Client: This site on pyridoxamine 5'-phosphate oxidase from Campylobacterales sets an aromatic and aliphatic patch beside a polar stretch rich in lysine and arginine. How does one minibinder satisfy both?

The target: MMDLKEIAQFLDDNAPAFLATLGTCGNPRVRPIQSPLLVGDKIYFCTANTKGLFKHIKNYNDIEFCSCAKDGTFLRLRANAVFEPNLEVKKMMFKKYPYLVNLYETPQNPKFEVFYLDHLSARMQFMNGEFKLFKA

The starting binder: GELTEDEIALLESVAKIWGMDFQYLLERGARDPRFLRRILARFLAAMRRIFGPVKDDLDNDEEYERLRRRR

Co-folded model of the target and the binder:
Amino acid sequence: MMDLKEIAQFLDDNAPAFLATLGTCGNPRVRPIQSPLLVGDKIYFCTANTKGLFKHIKNYNDIEFCSCAKDGTFLRLRANAVFEPNLEVKKMMFKKYPYLVNLYETPQNPKFEVFYLDHLSARMQFMNGEFKLFKA
Amino acid sequence: GELTEDEIALLESVAKIWGMDFQYLLERGARDPRFLRRILARFLAAMRRIFGPVKDDLDNDEEYERLRRRR
Repeated sequence: MMDLKEIAQFLDDNAPAFLATLGTCGNPRVRPIQSPLLVGDKIYFCTANTKGLFKHIKNYNDIEFCSCAKDGTFLRLRANAVFEPNLEVKKMMFKKYPYLVNLYETPQNPKFEVFYLDHLSARMQFMNGEFKLFKA
Repeated sequence: GELTEDEIALLESVAKIWGMDFQYLLERGARDPRFLRRILARFLAAMRRIFGPVKDDLDNDEEYERLRRRR
């Protein structure tokens, strides 16, 4: 059994994760993402509403991530991404990722978005064949 | 000379994201202002492109489809 803190820690230790979305063209699309933030019982990420992934998620919010450690252990996450107008989480993002000041200037930037992972399920796979599961 | 708190935090991000030795970045950045300026400028330019507010073509479905069909 795995808990949410373990998931968040793995994402922190093995950034970037690679986020898969359904493109508006109907094809799978993938890109790196590296802003995990655990707040309460939710894992958040940040992005800009000018990125294609924002459009993809607004159209179809079922997503998957993969993150891999150097030893071959990998974590696969499946969730529904939910954008949230949450200034306090945005401020916490800026505190955790100081480079965001240089990218967005302030947490109130109208292009700056945070989303959390709803209905999260996860599988961590080890090279010895063992695995751990999580389901929200 | 002396690194600011903001510069130290950015160099820590460089070390983590680009897989570089943090102590080396601190020592080199403190003694070589041109190195410091260049490494931070390059890092922030990359971060802006990938994660910043600038629209990018990486997830542009129309451009992706056009390039796929040009064979």

Consultant: It has to cover nonpolar surface while finding partners for the polar groups it takes away from water. All structures and effects here are computed, not measured. Each round is compared with the incumbent, the best design so far, and mutations are always in the binder.

Client: Leu10 lies against target Tyr99, and Val54's backbone hydrogen-bonds to target Lys51. Do Leu10→Tyr and Val54→Trp improve recognition?

Consultant: No, predicted recognition worsens. Tyr10 adds contact with target Pro98 and Trp54 keeps its bond, but binder Arg49 and Phe51 lose their backbone bonds. The added bulk may shift helix 3.

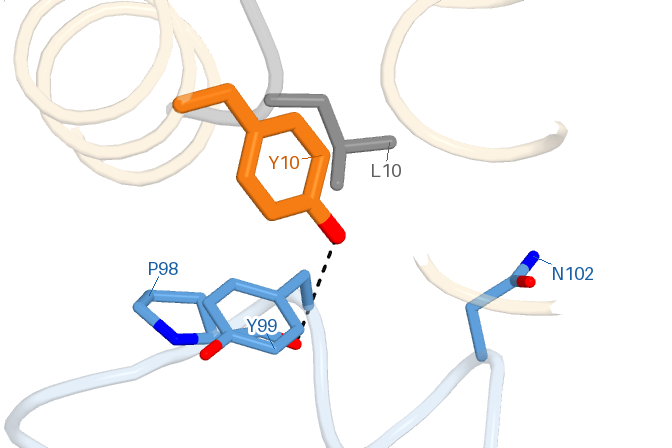
Leu10→Tyr near target Pro98 and Tyr99, with the old side chain gray, the new orange and target residues blue. In every panel, a dashed line is a polar contact in that particular model; the description keeps to bonds found in a majority of the models.

Client: Pro53 touches target Thr50, Tyr104 and Lys111, while Asp59 forms a salt bridge with target Arg31. Is binding enhanced by Pro53→Tyr with Asp59→Gln?

Consultant: No, it is predicted to diminish. Tyr53 keeps proline's contacts, but Gln59 finds no steady partner, so the likely cost is an interaction lost with nothing in return.

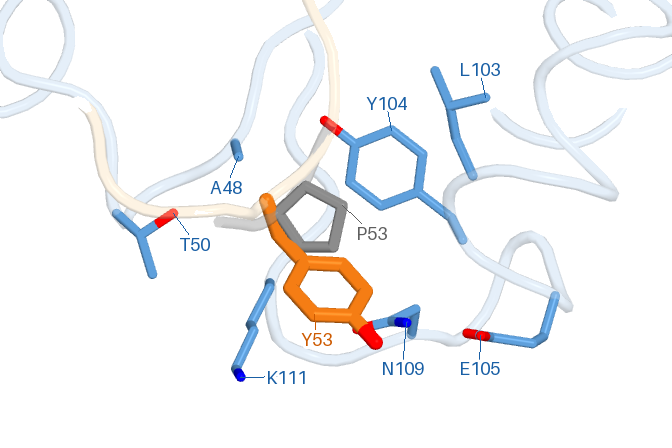
Pro53→Tyr among target Thr50, Tyr104 and Lys111.

Client: Which direction does binding move with Val54→Glu alone, where the backbone bonds to target Lys51?

Consultant: Upward in the prediction, making this the incumbent. That bond stays and binder Gly52 gains one to target Tyr104, although binder Arg49 and Asp56 lose links to target Lys51. An acid may suit these positive surroundings even without its own salt bridge.

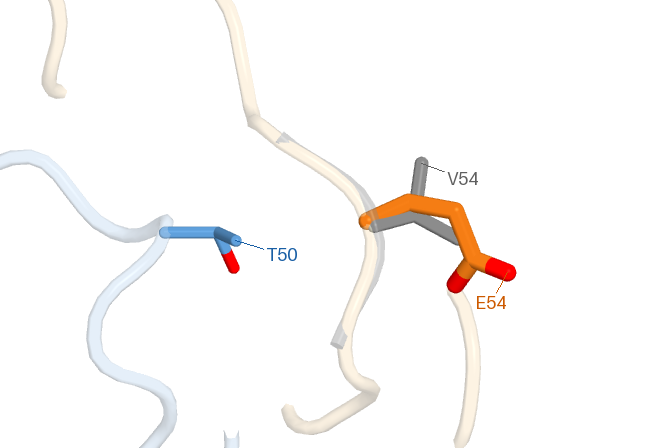
Val54→Glu beside target Thr50.

Client: Arg48 bonds to the backbone of target Asn102 and Leu103, and Phe51 rests on target Ile33 and Gln34. Should Arg48→Phe with Phe51→Tyr increase affinity?

Consultant: No real change is expected, so the incumbent stays. Phe48 touches target Leu103 without arginine's hydrogen bonds, while Tyr51 gains one to target Gln34. Loss and gain may cancel.

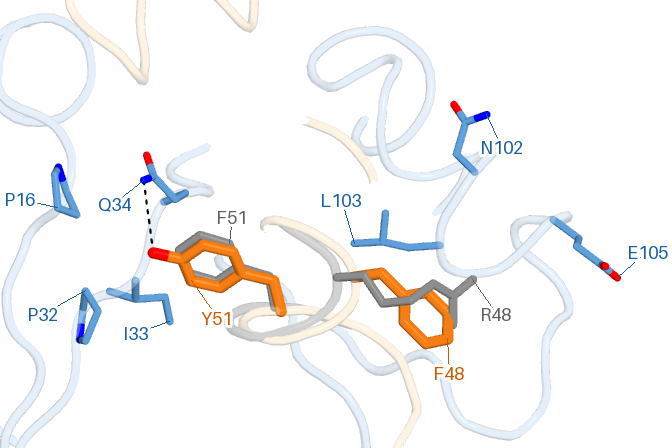
Arg48→Phe and Phe51→Tyr near target Gln34, Asn102 and Leu103.

Client: Asp6 has no steady partner. What would you anticipate from Asp6→Gln with Phe51→Ser, which removes the ring from target Ile33 and Gln34?

Consultant: A predicted improvement, and both carry forward. Gln6 hydrogen-bonds to target Asn102 and the backbone of target Pro98. Ser51 keeps a backbone bond to target Tyr104, and binder Ile50 settles against target Pro32 and Gln34. Either mutation could be responsible.

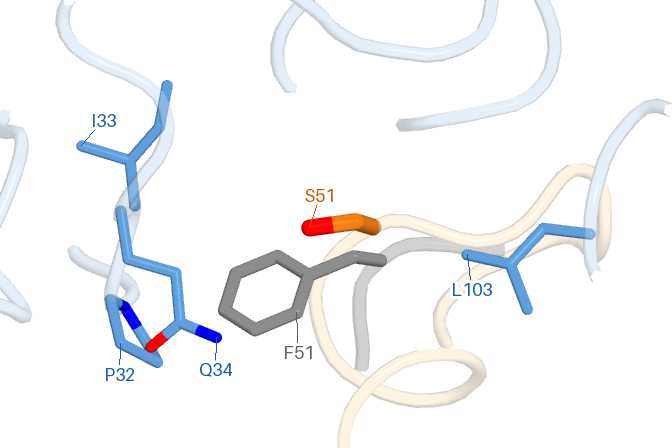
Phe51→Ser near target Pro32, Ile33 and Gln34.

Client: Phe43 leans on target Tyr99, and Ser51 has just that backbone bond. Does Phe43→Ile with Ser51→Glu tend to improve or spoil binding?

Consultant: It is predicted to spoil it severely. Glu51 reaches target Gln34 and Tyr99, but Ile43 loses contact, as do binder Gln6 and Ala9. Removing the ring and partly burying a charge could both contribute.

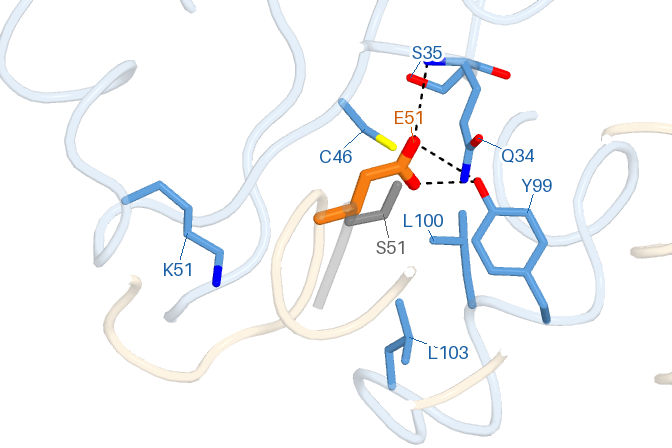
Ser51→Glu near target Gln34 and Tyr99.

Client: With Phe43 on target Tyr99 and Leu44 on target Asn102, do Phe43→Leu and Leu44→Met confer better recognition?

Consultant: No, modelled recognition worsens. Met44 reaches target Tyr99, but Leu43 does not, and binder Gln6 and Ala9 again let go. That recurrence suggests Phe43 helps position helix 1.

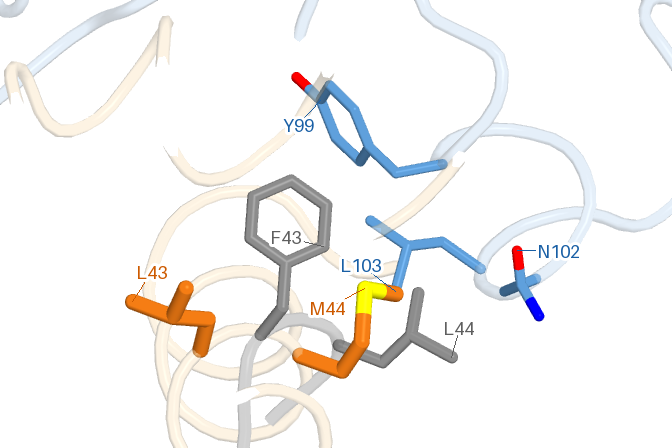
Phe43→Leu and Leu44→Met near target Tyr99 and Asn102.

Client: Leu58's backbone bonds to target Arg29, and Asp59 pairs with target Arg31. Is binding enhanced by Leu58→Gln with Asp59→Thr?

Consultant: Yes, it is predicted to be, and both join the incumbent. Gln58 lies along target Arg29 and Arg31, hydrogen-bonding to the latter and to the backbone of target Val30. Thr59 meets target Lys51 and Lys55. Together these contacts seem to outweigh the lost salt bridge.

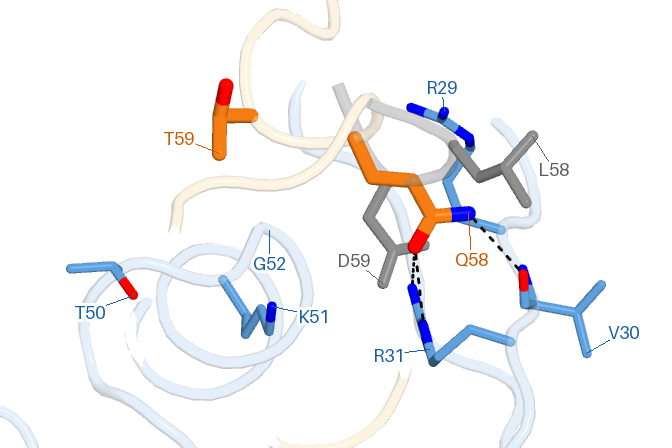
Leu58→Gln and Asp59→Thr near target Arg29, Arg31 and Lys51, with the old binder overlaid on the new pose.

Client: Ser51 bonds to target Tyr104, while Asp56 touches the target's Lys51 and Gly52. Which way does binding move with Ser51→Asp and Asp56→Ser?

Consultant: Downward, by prediction. Asp51 adds bonds to target Gln34 and Tyr99, but Ser56 only grazes the surface and binder Gln58 loses its hydrogen bonds. The loop may depend on Asp56, or an acid at 51 may be costly to bury.

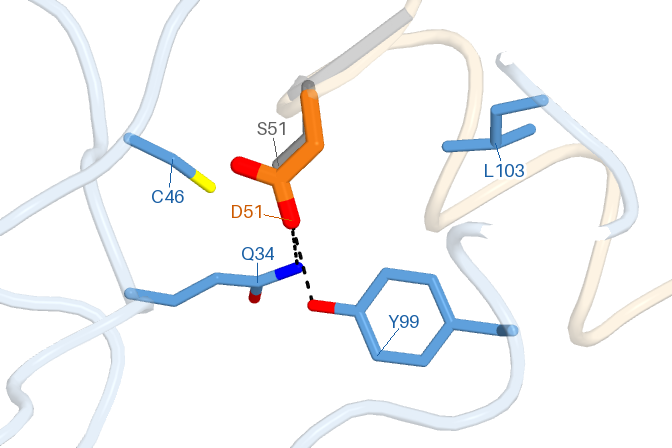
Ser51→Asp near target Gln34 and Tyr99.

Client: Binder Lys55 skims target Thr50, and Glu65 rests on target Cys25 and Asn27. Should Lys55→Gly with Glu65→Lys raise affinity?

Consultant: No, a decrease is expected. Both new residues make only faint contact, and binder Gln58 and Thr59 lose interactions. Glycine may loosen the loop, and lysine may be unwelcome near the target's arginines.

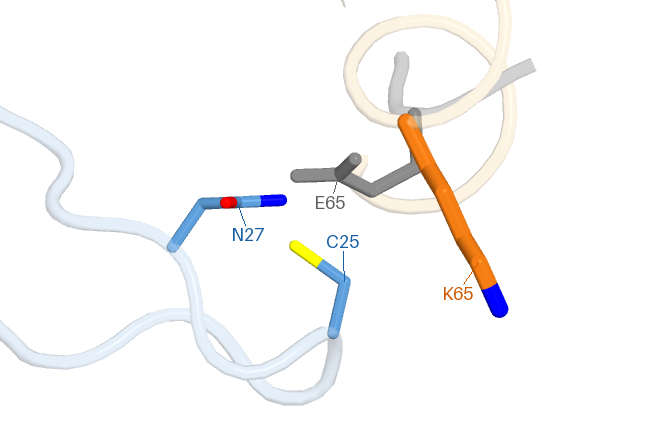
Glu65→Lys near target Cys25 and Asn27.

Client: Arg49 only brushes target Lys51. What do you anticipate from Arg49→Gly?

Consultant: Essentially no predicted change, and it is not kept. Gly49 is equally peripheral, suggesting this arginine adds little to the interface.

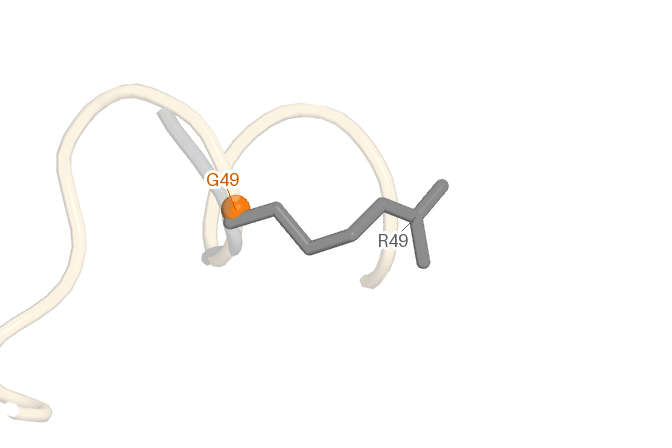
Arg49→Gly, with no target residue close enough to draw.

Client: Ile17 grazes target Gln34 and Tyr99, and Arg48 bonds to the backbone of target Asn102. Do Ile17→Ser and Arg48→Leu improve or spoil binding?

Consultant: They spoil it in the model. Ser17 has no steady contact, and Leu48 touches target Leu103 but cannot supply the hydrogen bond. Either loss may matter.

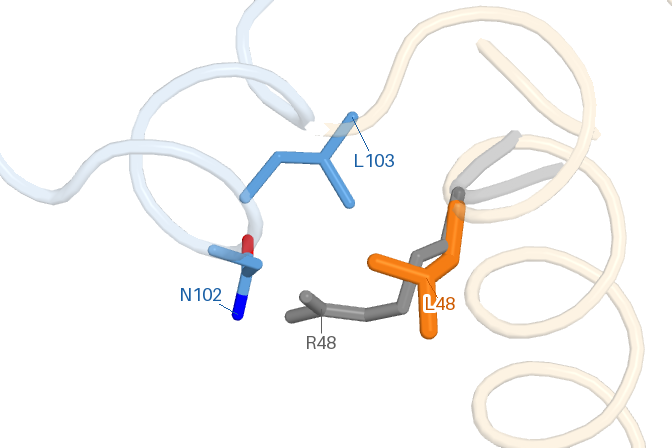
Arg48→Leu beside target Asn102 and Leu103.

Client: Asp56 bonds to the backbone of target Gly52, and Tyr64 covers target Asn27 and Arg29. Do Asp56→Ala and Tyr64→Phe improve recognition?

Consultant: No, computed recognition worsens. Ala56 loses that bond, and Phe64 retains only target Arg29. Binder Gln58 again loses contacts, consistent with Asp56 bracing the loop.

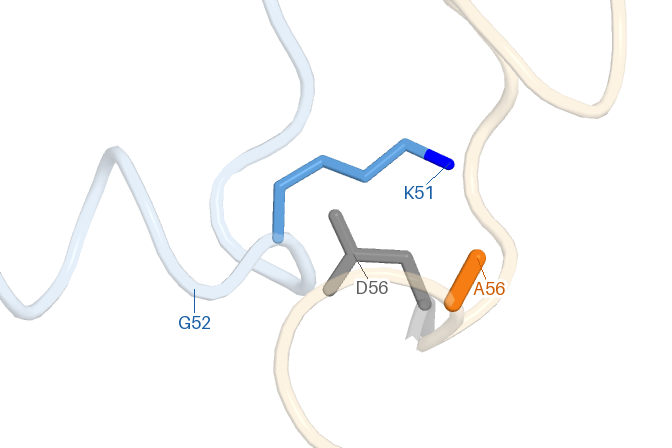
Asp56→Ala near target Lys51 and Gly52.

Client: Gln58 engages target Arg29 through Arg31, while Asp61 bonds to target Thr24 and His56 and pairs with target Arg29. Is binding enhanced by Gln58→Arg with Asp61→Met?

Consultant: No, predicted binding diminishes. Neither new residue holds a contact, and binder Thr59, Tyr64 and Glu65 also lose some. Adding positive charge while removing an acid probably suits this arginine-bearing surface poorly.

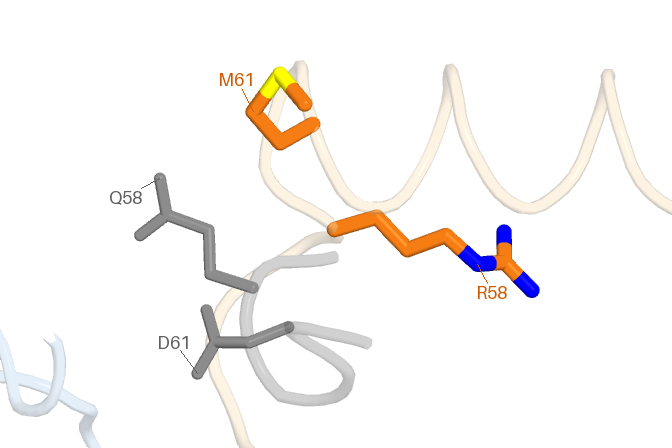
Gln58→Arg and Asp61→Met, with the old binder overlaid on the new pose and no target residue close enough to draw.

Client: Pro53 nestles against target Leu103, Tyr104 and Lys111, and Thr59 meets target Lys51 and Lys55. Where does binding go with Pro53→Trp and Thr59→Gln?

Consultant: Sharply downward in the prediction. Trp53 lies instead on target Val30, Arg31 and Pro32, while Gln59 again lacks a partner. The large ring may force the loop into another pose.

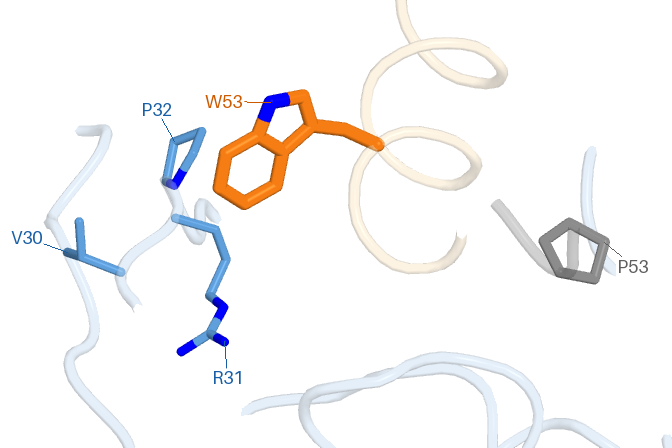
Pro53→Trp near target Val30, Arg31 and Pro32, with the old binder overlaid on the new pose.

Client: Binder Gly52 makes backbone bonds to target Lys51 and Tyr104, and Glu65 touches target Cys25 and Asn27. Should Gly52→Asn with Glu65→Asp increase affinity?

Consultant: No, expect a decrease. Asn52 bonds to target Lys51 and Asp65 to target Asn27, but binder positions 51 and 52 both lose target Tyr104. Glycine may permit the turn those bonds require.

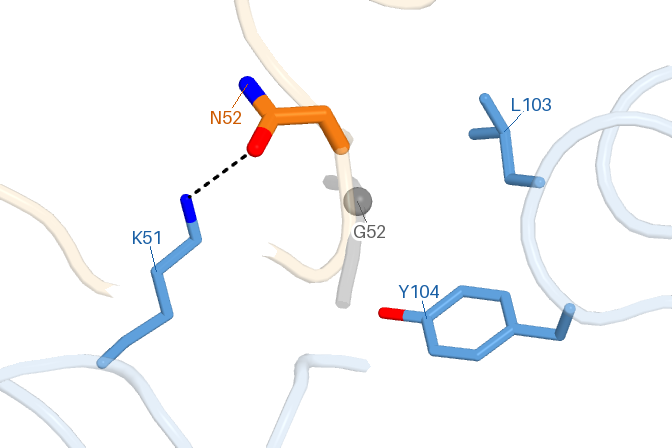
Gly52→Asn near target Lys51, Leu103 and Tyr104.

Client: With Phe43 on target Tyr99 and Glu65 on target Cys25 and Asn27, what would you anticipate from Phe43→Trp and Glu65→Asp?

Consultant: A predicted decline. Trp43 keeps its partner and Asp65 gains a salt bridge to target Arg29, though binder Arg68 nears that same positive charge and binder Thr59 leaves target Lys51. The contacts do not clearly explain the result.

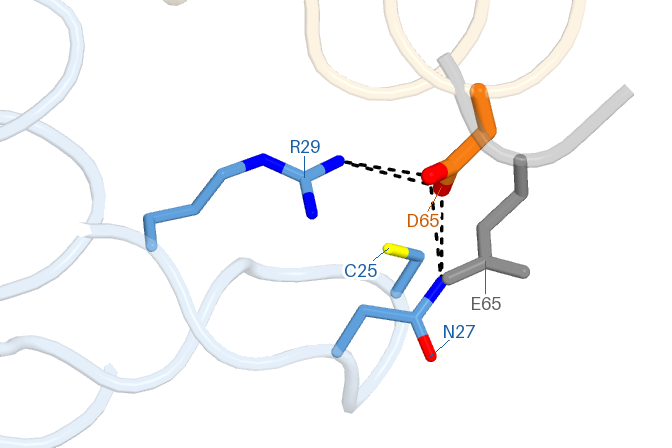
Glu65→Asp near target Cys25, Asn27 and Arg29.

Client: Which design comes out best?

Consultant: The one carrying Asp6→Gln, Phe51→Ser, Val54→Glu, Leu58→Gln and Asp59→Thr. It is predicted to be far better than the start, with a confidently modelled interface.

Its sequence: GELTEQEIALLESVAKIWGMDFQYLLERGARDPRFLRRILARFLAAMRRISGPEKDDQTNDEEYERLRRRR

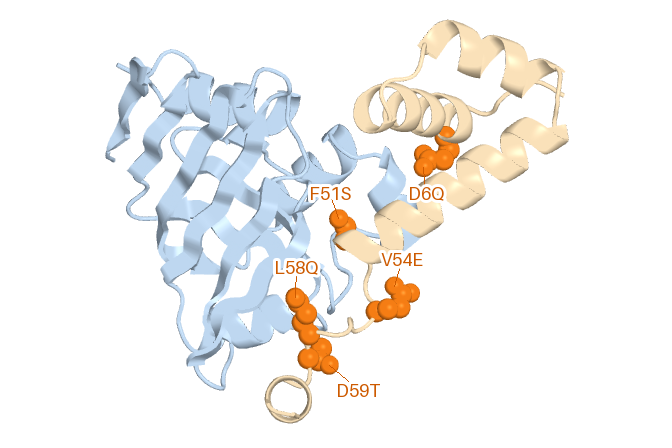
The final complex, with the target pale blue, the binder pale orange and side chains that differ from the start as orange spheres.

Client: So what does this target want?

Consultant: Most mutations come in pairs, so individual preferences are inferences. Around target Pro98 to Leu103, the predictions favor nonpolar packing from binder Ala9, Leu10, Phe43, Leu44 and Met47, edged by hydrogen bonds from Gln6 and Arg48. Along target Thr50, Lys51 and Tyr104, they favor backbone bonds from the binder's compact Ser51, Gly52 and Pro53, followed by acids at 54 and 56. Across the basic stretch, they favor neutral, polar binder Gln58 and Thr59, acidic Asp61 and Glu65, and the ring of Tyr64.

They argue against giving the binder aliphatic residues at 43, acids at 51, large rings at 53, glutamine at 59 or positive charge at 58 and 65, and against gaining one local contact at the expense of the surrounding network.